The target is a flavin reductase family protein from Chloroflexota.

Target sequence: MKQGGAMSQVDGQSFKNILACWTAGITVVSVASRGDWQAITVNSFASVSMQPPFIVLNIANRLDIAAYIRREKHFAISILSDQQLELGKRFAGYYDHLRENRFEGLDCETSALGDPIIDESMAWLSCELQQRIDVGENSMILGKVVEGGWTDDKLPLLYHNRQWGVFQSQEDK

Starting binder, a nanobody numbered sequentially along its chain: QVQLVESGGGLVQAGGSLRLSCAASGFTRRNYAMYWYRQAPGKEREWVAAIGSGGSYIEYADSVKGRFTISRDNAKNTVYLQMNSLKPEDTAVYYCYVQRSRKYWGQGTQVTVSA

Co-folded model of the target and the binder:
């Protein structure tokens, strides 16, 4: 019988293949520490609660931005549009020549808490760090939203099956 | 052209006060944080204070908390550092700093605190 077999341990490659089936929007998580900006492309963003307004994301502990968030206790999240593929790649580390400063050539407004906001994003959030939970090599970051903005006229940048993509509404067909 | 120009440095006896100014020009946007740094002879630049664009977000290095006050006047695009109860250890060149498309530093203003 094909059902009811023994459960197998999920190895690392199988787990990555399973996760690749999940489609996510693309965000850039950013923080300023004493005027030094760090940011990373993140697709683990989700809402948690409307009242109070909480979000969650996961950050690898090895990344410098993880230490910045721990120290500064605030950060910003920019939700990228489908016109911002190059910025999504930039903060995901695709460009080695920008390793020392991923913001080179980019101008940003800053949130009230001083964190850089990516221009022309669909939406952005400014967060205070509410809680950080270590989970293996990563931390779950619970943020309380204290400021934000959005626009109606942009479509999201998507990530699916290790590929960058665009949203197409089936209701528009 | 982006410029940051510090002023207000000088020689002062320990326990005295100085007020530094940083005039910013050439920026097209108003929503940016401004910072004060300082560099003593033979030492690395160190962060002193931060102020957000609205003036509500303010942070200080532990070594200056309670003695220094940062403020800004956005109509003049100017950030201030009021330095009270100065110590010889505060002797340094003081720089204002902002990050935009690149890192911008002022020329610095010397503060010397004699014992």
């Amino acid at each position: 019988m094909k059902q009811g077999g023994a459960m197998s341990q999920v190895d690392g490659q199988s787990f990555k293949n399973i996760l690749a089936c999940w489609t996510a929007g693309i965000t850039v998580v950013s923080v300023a520490s004493r005027g030094d900006w760090q940011a990373i492309t993140v697709n683990s963003f989700a809402s948690v609660s409307m009242q109070p307004p909480f979000i969650v994301l996961n950050i690898a502990n090895r990344l410098d931005i993880a230490a910045y968030i721990r120290r500064e206790k605030h950060f910003a999240i920019s939700i990228l549009s489908d016109q911002q593929l190059e910025l999504g790649k930039r903060f995901a580390g695709y460009y080695d020549h920008l390793r020392e400063n991923r913001f080179e050539g980019l101008d940003c407004e800053t949130s009230a808490l001083g964190d850089p906001i990516i221009d022309e994003s669909m939406a952005w959030l400014s967060c205070e760090l509410q809680q950080r939970i270590d989970v293996g090599e990563n931390s779950m970051i619970l943020g309380k939203v204290v400021e934000g903005g959005w626009t109606d006229d942009k479509l999201p940048l998507l990530y699916h099956n290790r590929q960058w993509g665009v949203f197409q509404s089936q209701e528009d067909k | 052209q982006v410029q940051l120009v510090e002023s207000g440095g000088g020689l002062v006896q320990a326990g005295g006060s100085l007020r530094l100014s940083c005039a910013a020009s050439g920026f097209t946007r108003r929503n940016y944080a401004m910072y004060w740094y300082r560099q003593a002879p033979g030492k690395e630049r160190e962060w002193v204070a931060a102020i957000g664009s609205g003036g509500s977000y303010i942070e200080y290095a532990d070594s200056v908390k309670g003695r220094f006050t940062i403020s800004r006047d956005n109509a003049k695009n100017t950030v201030y550092l009021q330095m009270n109860s100065l110590k010889p250890e505060d002797t340094a060149v003081y720089y204002c700093y902002v990050q935009r498309s690149r890192k911008y530093w002022g020329q610095g203003t010397q503060v010397t605190v004699s014992a």

Every structure and every effect on binding described here comes from computation, and none has been measured.

The N31R variant is a keeper, predicted to bind the target better than the starting design. In the binder's CDR1, N31 hydrogen bonds to the target's E109, rests against it, and pairs backbone to backbone with T110. R31 keeps the packing and the pairing, bonds to E109 through its own backbone, and reaches the target's E147 to form a salt bridge. A long, positive side chain probably pays off because it can get to this extra acidic partner. Elsewhere, binder Y57 gains a hydrogen bond to target H74, while binder R29 loses its salt bridge with target D107. This variant becomes the running best.

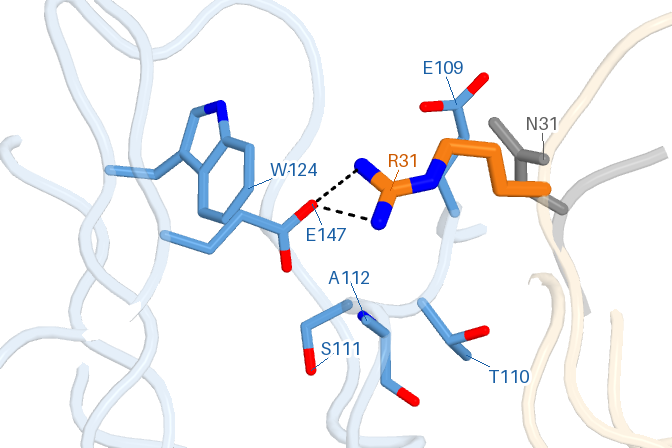
N31R beside target E109, T110 and E147, with the old side chain in gray, the new one in orange and the target's residues in blue. The close-ups each come from a single predicted structure, whose polar contacts are dashed; only those that persist from model to model count as bonds in the text.

Carrying R30N, the binder is predicted to bind less well than the running best. In the current model, R30 of CDR1 forms salt bridges with the target's D107 and D119 and lies against E109. The shorter, neutral asparagine only grazes E109. The likely cost is that this acidic patch is left without a positive partner, and a new backbone bond between binder S101 and target L106 does not make up for it. R30 stays.

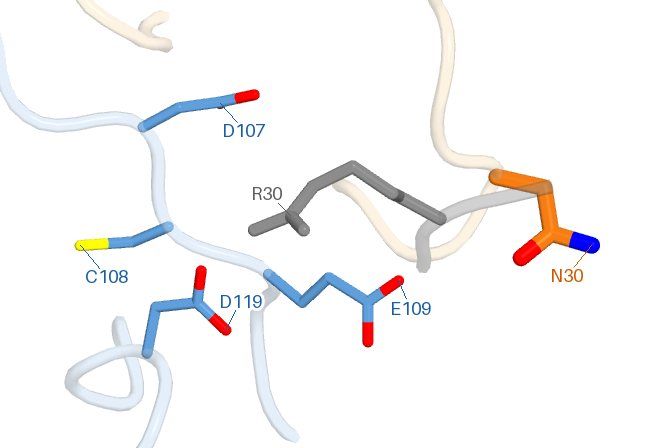
R30N near target D107, C108, E109 and D119.

Should the binder carry R31E and Y35N, its predicted affinity will fall sharply. E31 puts a negative charge near the target's E109 and E147, losing the salt bridge and the packing and holding on only by a backbone bond to T110. Further along CDR1, Y35 lies against the target's R34 and G35 and hydrogen bonds to the G35 backbone. N35 keeps that bond but loses the packing. Charge repulsion and the missing ring are both plausible causes, and this variant cannot separate them. Neither change is kept.

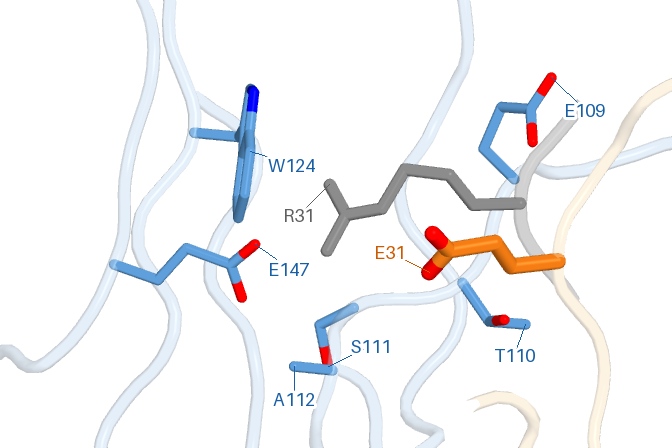
R31E among target E109, T110, S111, A112, W124 and E147.

The Y35H variant is one to drop, as it is predicted to bind far worse. Histidine is aromatic and can hydrogen bond, but it is smaller than tyrosine and may be unable to cover the target's R34 and G35 while also reaching the G35 backbone. The variant has no reliable modelled pose, so this reading rests on what Y35 does in the running best.

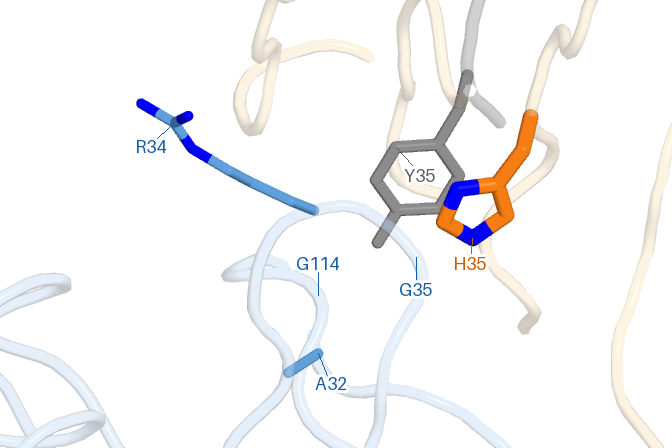
Y35H beside target A32, R34, G35 and G114.

With G52Y, the binder's modelled binding is severely impaired relative to the running best. G52 in CDR2 merely brushes the target's A112. The tyrosine packs against L113 and G114, and the neighbouring binder S53 gains hydrogen bonds to target T110, but binder Y57 loses its bond to target H74. The contacts alone do not explain so large a drop. A bulky ring in place of glycine may crowd the loop or restrict its backbone, so G52 is retained.

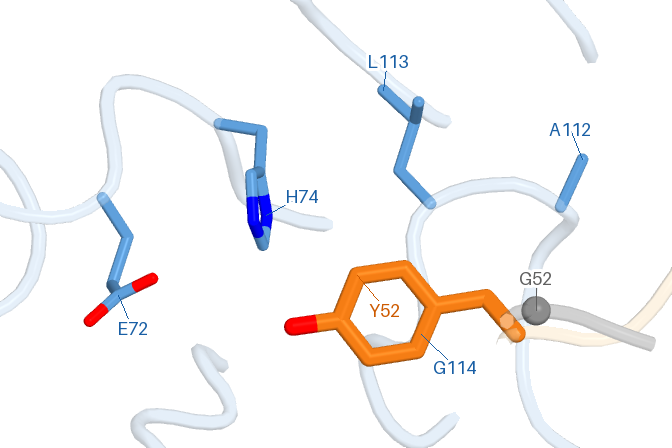
G52Y near target E72, H74, A112, L113 and G114.

If the binder takes on R31F, its affinity is expected to fall steeply. R31 packs on the target's E109 and forms a salt bridge with E147, whereas phenylalanine offers these acids neither a charge nor a hydrogen-bonding side chain. No dependable pose emerges, but the result suggests that bulk is no substitute for arginine's chemistry here. The change is discarded.

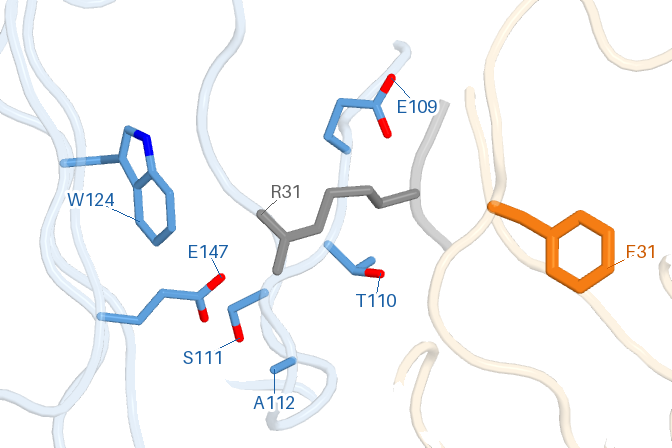
R31F facing target E109, T110, W124 and E147.

The variant with R31Y and Y35I is dropped, with far weaker predicted binding. Tyrosine at 31 has a polar tip but no positive charge for the target's E147. Isoleucine at 35 has neither the flat ring that rests on the target's R34 and G35 nor the hydroxyl that can bond to the backbone there. The complex cannot be modelled with confidence, and the loss cannot be assigned to either change alone.

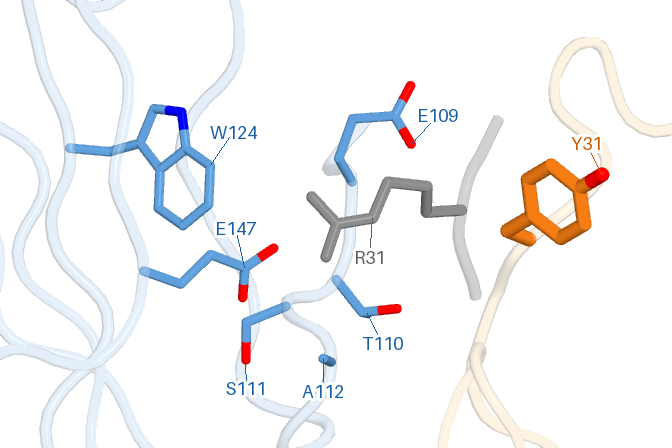
R31Y alongside target E109, T110, W124 and E147.

Carrying R29K and R30P, the binder is essentially unchanged in predicted binding. P30 gives up the salt bridges that R30 makes with the target's D107 and D119. However, position 29, where arginine has been only skimming E109, now takes over: K29 forms a salt bridge with D119, packs on E109 and hydrogen bonds to the D107 backbone. Set beside R30N, this suggests that the acidic patch needs a positive partner, which either position can supply. With no net gain, the running best stands.

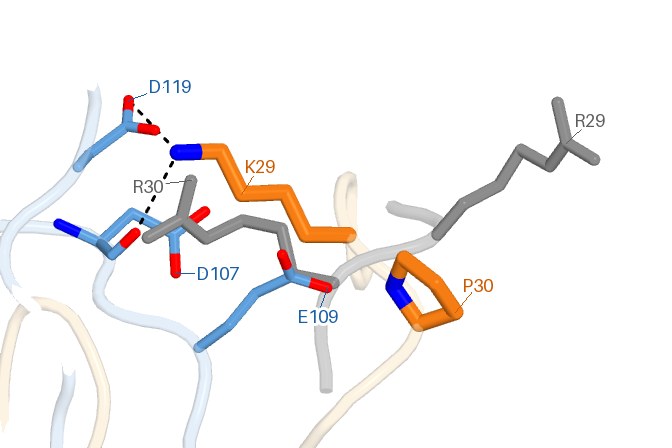
R29K and R30P near target D107, E109 and D119, with the old binder laid onto the new pose.

Should the binder carry Q99W, its computed affinity will drop a long way. Q99 in CDR3 rests against the target's W37. A second tryptophan might seem a natural stacking partner, yet the variant yields no trustworthy pose and so no contacts to explain the loss. Perhaps the broad, rigid ring cannot fit where a slender, flexible side chain does. The change is not kept.

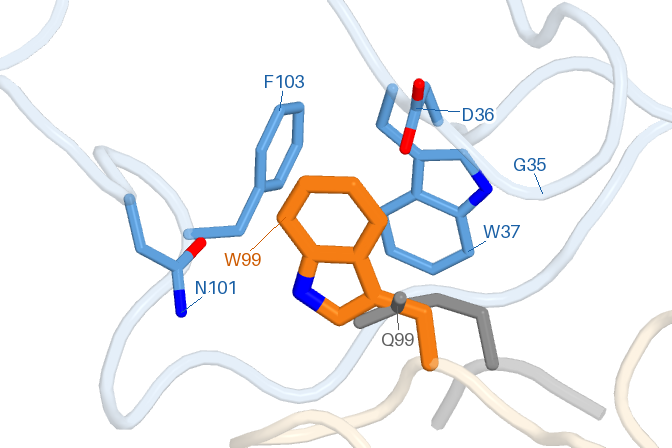
Q99W beside target G35, D36, W37, N101 and F103.

The Y57I variant is rejected, since it is predicted to bind much more weakly. Y57 in CDR2 packs against the target's H74 and L113 and hydrogen bonds to H74. Isoleucine remains hydrophobic, but it is shorter and its side chain cannot hydrogen bond. Although the new pose is too uncertain to interpret, this site appears to need the ring, the hydroxyl or both.

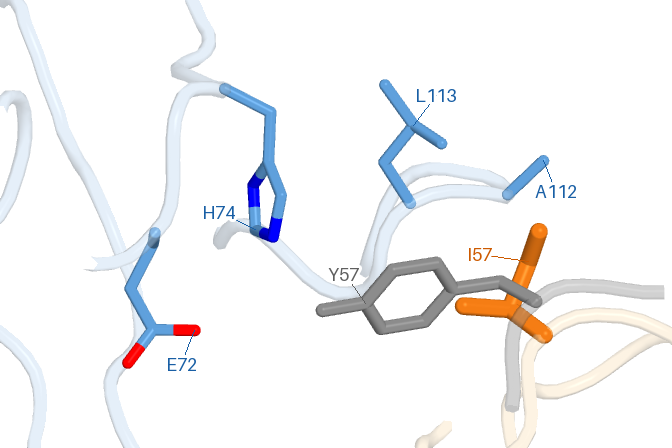
Y57I next to target E72, H74, A112 and L113.

Bearing R100Q, the binder improves on the running best in predicted binding. R100 in CDR3 packs on the target's D107 and forms a salt bridge with it. Q100 keeps the packing and trades the salt bridge for a hydrogen bond to the backbone of target C108. CDR1 also engages D107: binder T28 hydrogen bonds to it, and binder R29 packs on it and bonds to its backbone. Binder Y35 loses its bond to target G35. An exposed salt bridge can be worth little, and the smaller, neutral glutamine may let the two loops share this surface more comfortably. R100Q joins N31R in the running best.

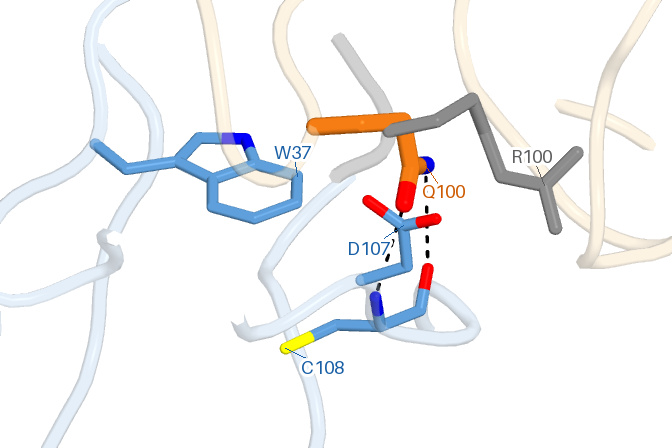
R100Q beside target W37, D107 and C108.

If the binder carries A33P, its predicted affinity will fall heavily. A33 in CDR1 lightly touches the target's T110 and G114, and proline packs more closely on both. Yet earlier in the loop, binder T28 and R29 lose their hydrogen bonds to target D107, even as Y32 gains one. Proline restricts the backbone and removes its amide hydrogen, so it may disturb CDR1 by more than the added packing is worth. A33 stays.

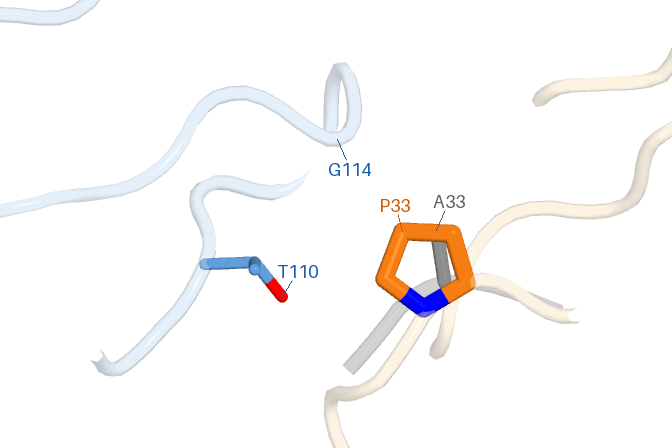
A33P against target T110 and G114.

The variant with R29K and Q99R is one to keep, predicted to bind the target better. K29 preserves the packing of R29 on the target's D107, C108 and E109 and the salt bridge with D119, though not the bond to the D107 backbone. R99 gives up the bond that Q99 now makes to the backbone of target W37, but still packs on that residue, extends onto G35 and hydrogen bonds to N101. Binder Y35 also regains its bond to target G35. The new contacts lie mainly around position 99, where a long, flexible side chain seems to suit, but neither change is tested alone. Both enter the running best.

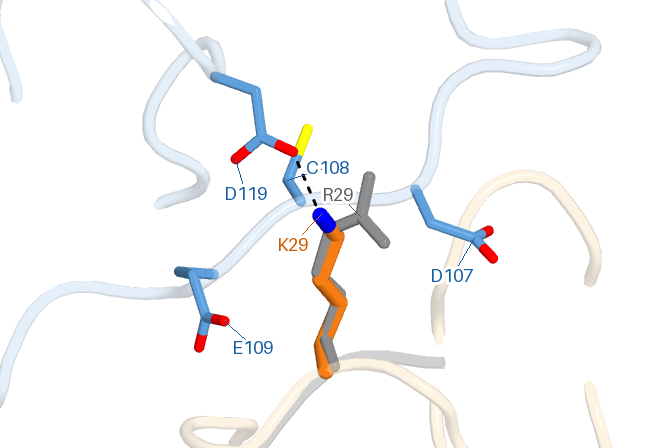
R29K beside target D107, C108, E109 and D119.

Carrying Y97A, the binder falls behind the running best in modelled binding. Y97 in CDR3 packs on the target's G35 and hydrogen bonds to its backbone. Alanine is too short to keep any lasting contact, and binder Y35 loses its own bond to G35 as well. Glycine leaves the target's backbone exposed, and the two tyrosines may help each other settle onto it. Y97 is retained.

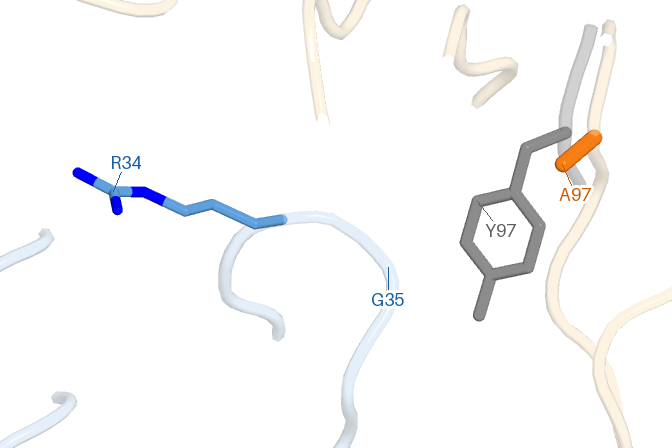
Y97A near target R34 and G35.

Should the binder carry Y35R, its affinity is predicted to fall sharply. R35 still touches the target's G35, but loses the hydrogen bond to its backbone and the packing on R34, and binder R99 comes off G35 too. Placing a positive charge near the target's R34 may add to the cost. Since neutral replacements also fare badly, the broader explanation is probably that tyrosine's shape and hydroxyl fit this spot particularly well. The change is dropped.

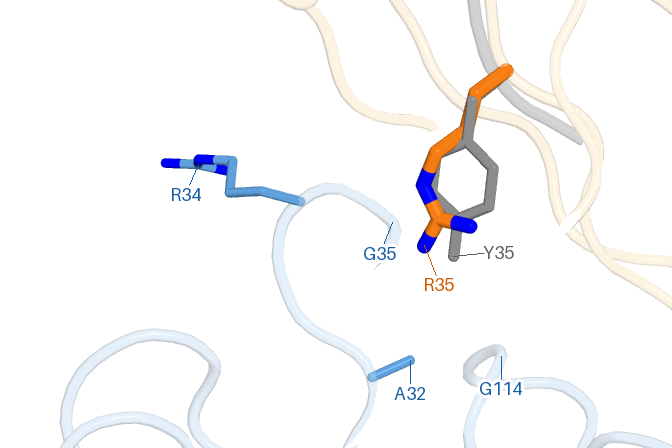
Y35R beside target A32, R34, G35 and G114.

The K103L variant brings no real gain or loss in predicted binding. K103 in CDR3 forms a salt bridge with the target's D36, while leucine makes no persistent contact. That bridge evidently adds little, perhaps because water competes for both charges. The running best keeps K103.

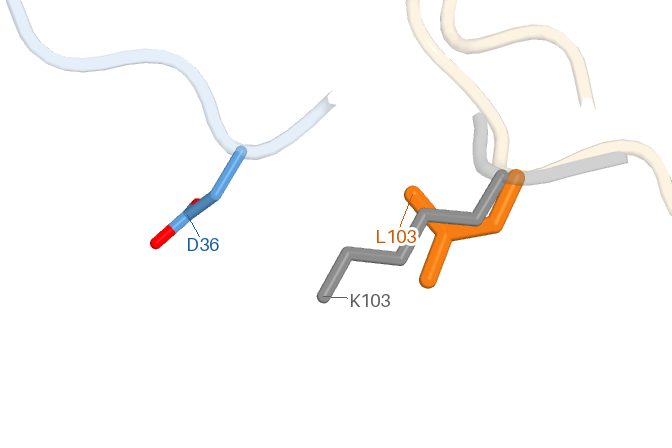
K103L near target D36.

The best design overall carries R29K, N31R, Q99R and R100Q. It is predicted to bind far better than the starting nanobody, and its interface is modelled with confidence.

Final sequence: QVQLVESGGGLVQAGGSLRLSCAASGFTKRRYAMYWYRQAPGKEREWVAAIGSGGSYIEYADSVKGRFTISRDNAKNTVYLQMNSLKPEDTAVYYCYVRQSRKYWGQGTQVTVSA

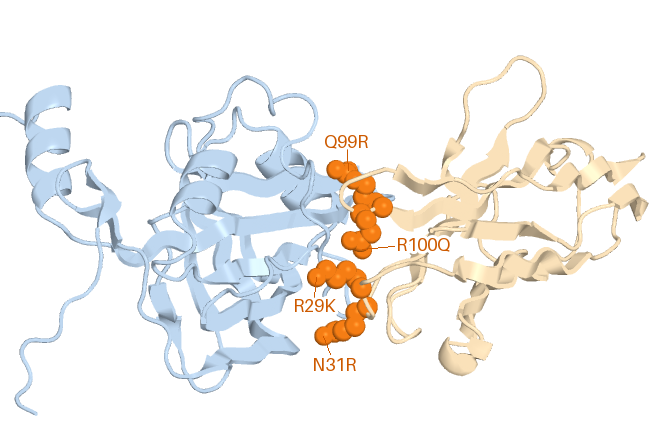
The final complex, with the target in pale blue, the binder in pale orange and the side chains that differ from the start as orange spheres.

The predictions favor a binder that meets the target's acidic surface with well-placed positive charges in CDR1. Arginine at 31 reaches target E147 while its backbone pairs with T110, and a basic residue at 29 or 30 answers target D119. Charge is not needed everywhere: glutamine is preferred to arginine at 100, beside target D107 and C108, and the bridge from binder K103 to target D36 appears dispensable.

They also favor tyrosines at 35 and 97 to cover the target's G35 and bond to its backbone, and another at 57 against target H74 and L113. Framework Y37 and W47 contact the target's R34, though neither is varied here. At 99, a slender polar side chain suits the surface around target W37, with arginine favored in combination with K29.

The changes to avoid, on these predictions, are replacing any of the tyrosines at 35, 57 and 97, putting an aromatic or probably an acidic residue at 31, and removing the charge at 30 without a substitute nearby. Large rings at 52 or 99 and proline at 33 are also disfavored, even where they add packing of their own.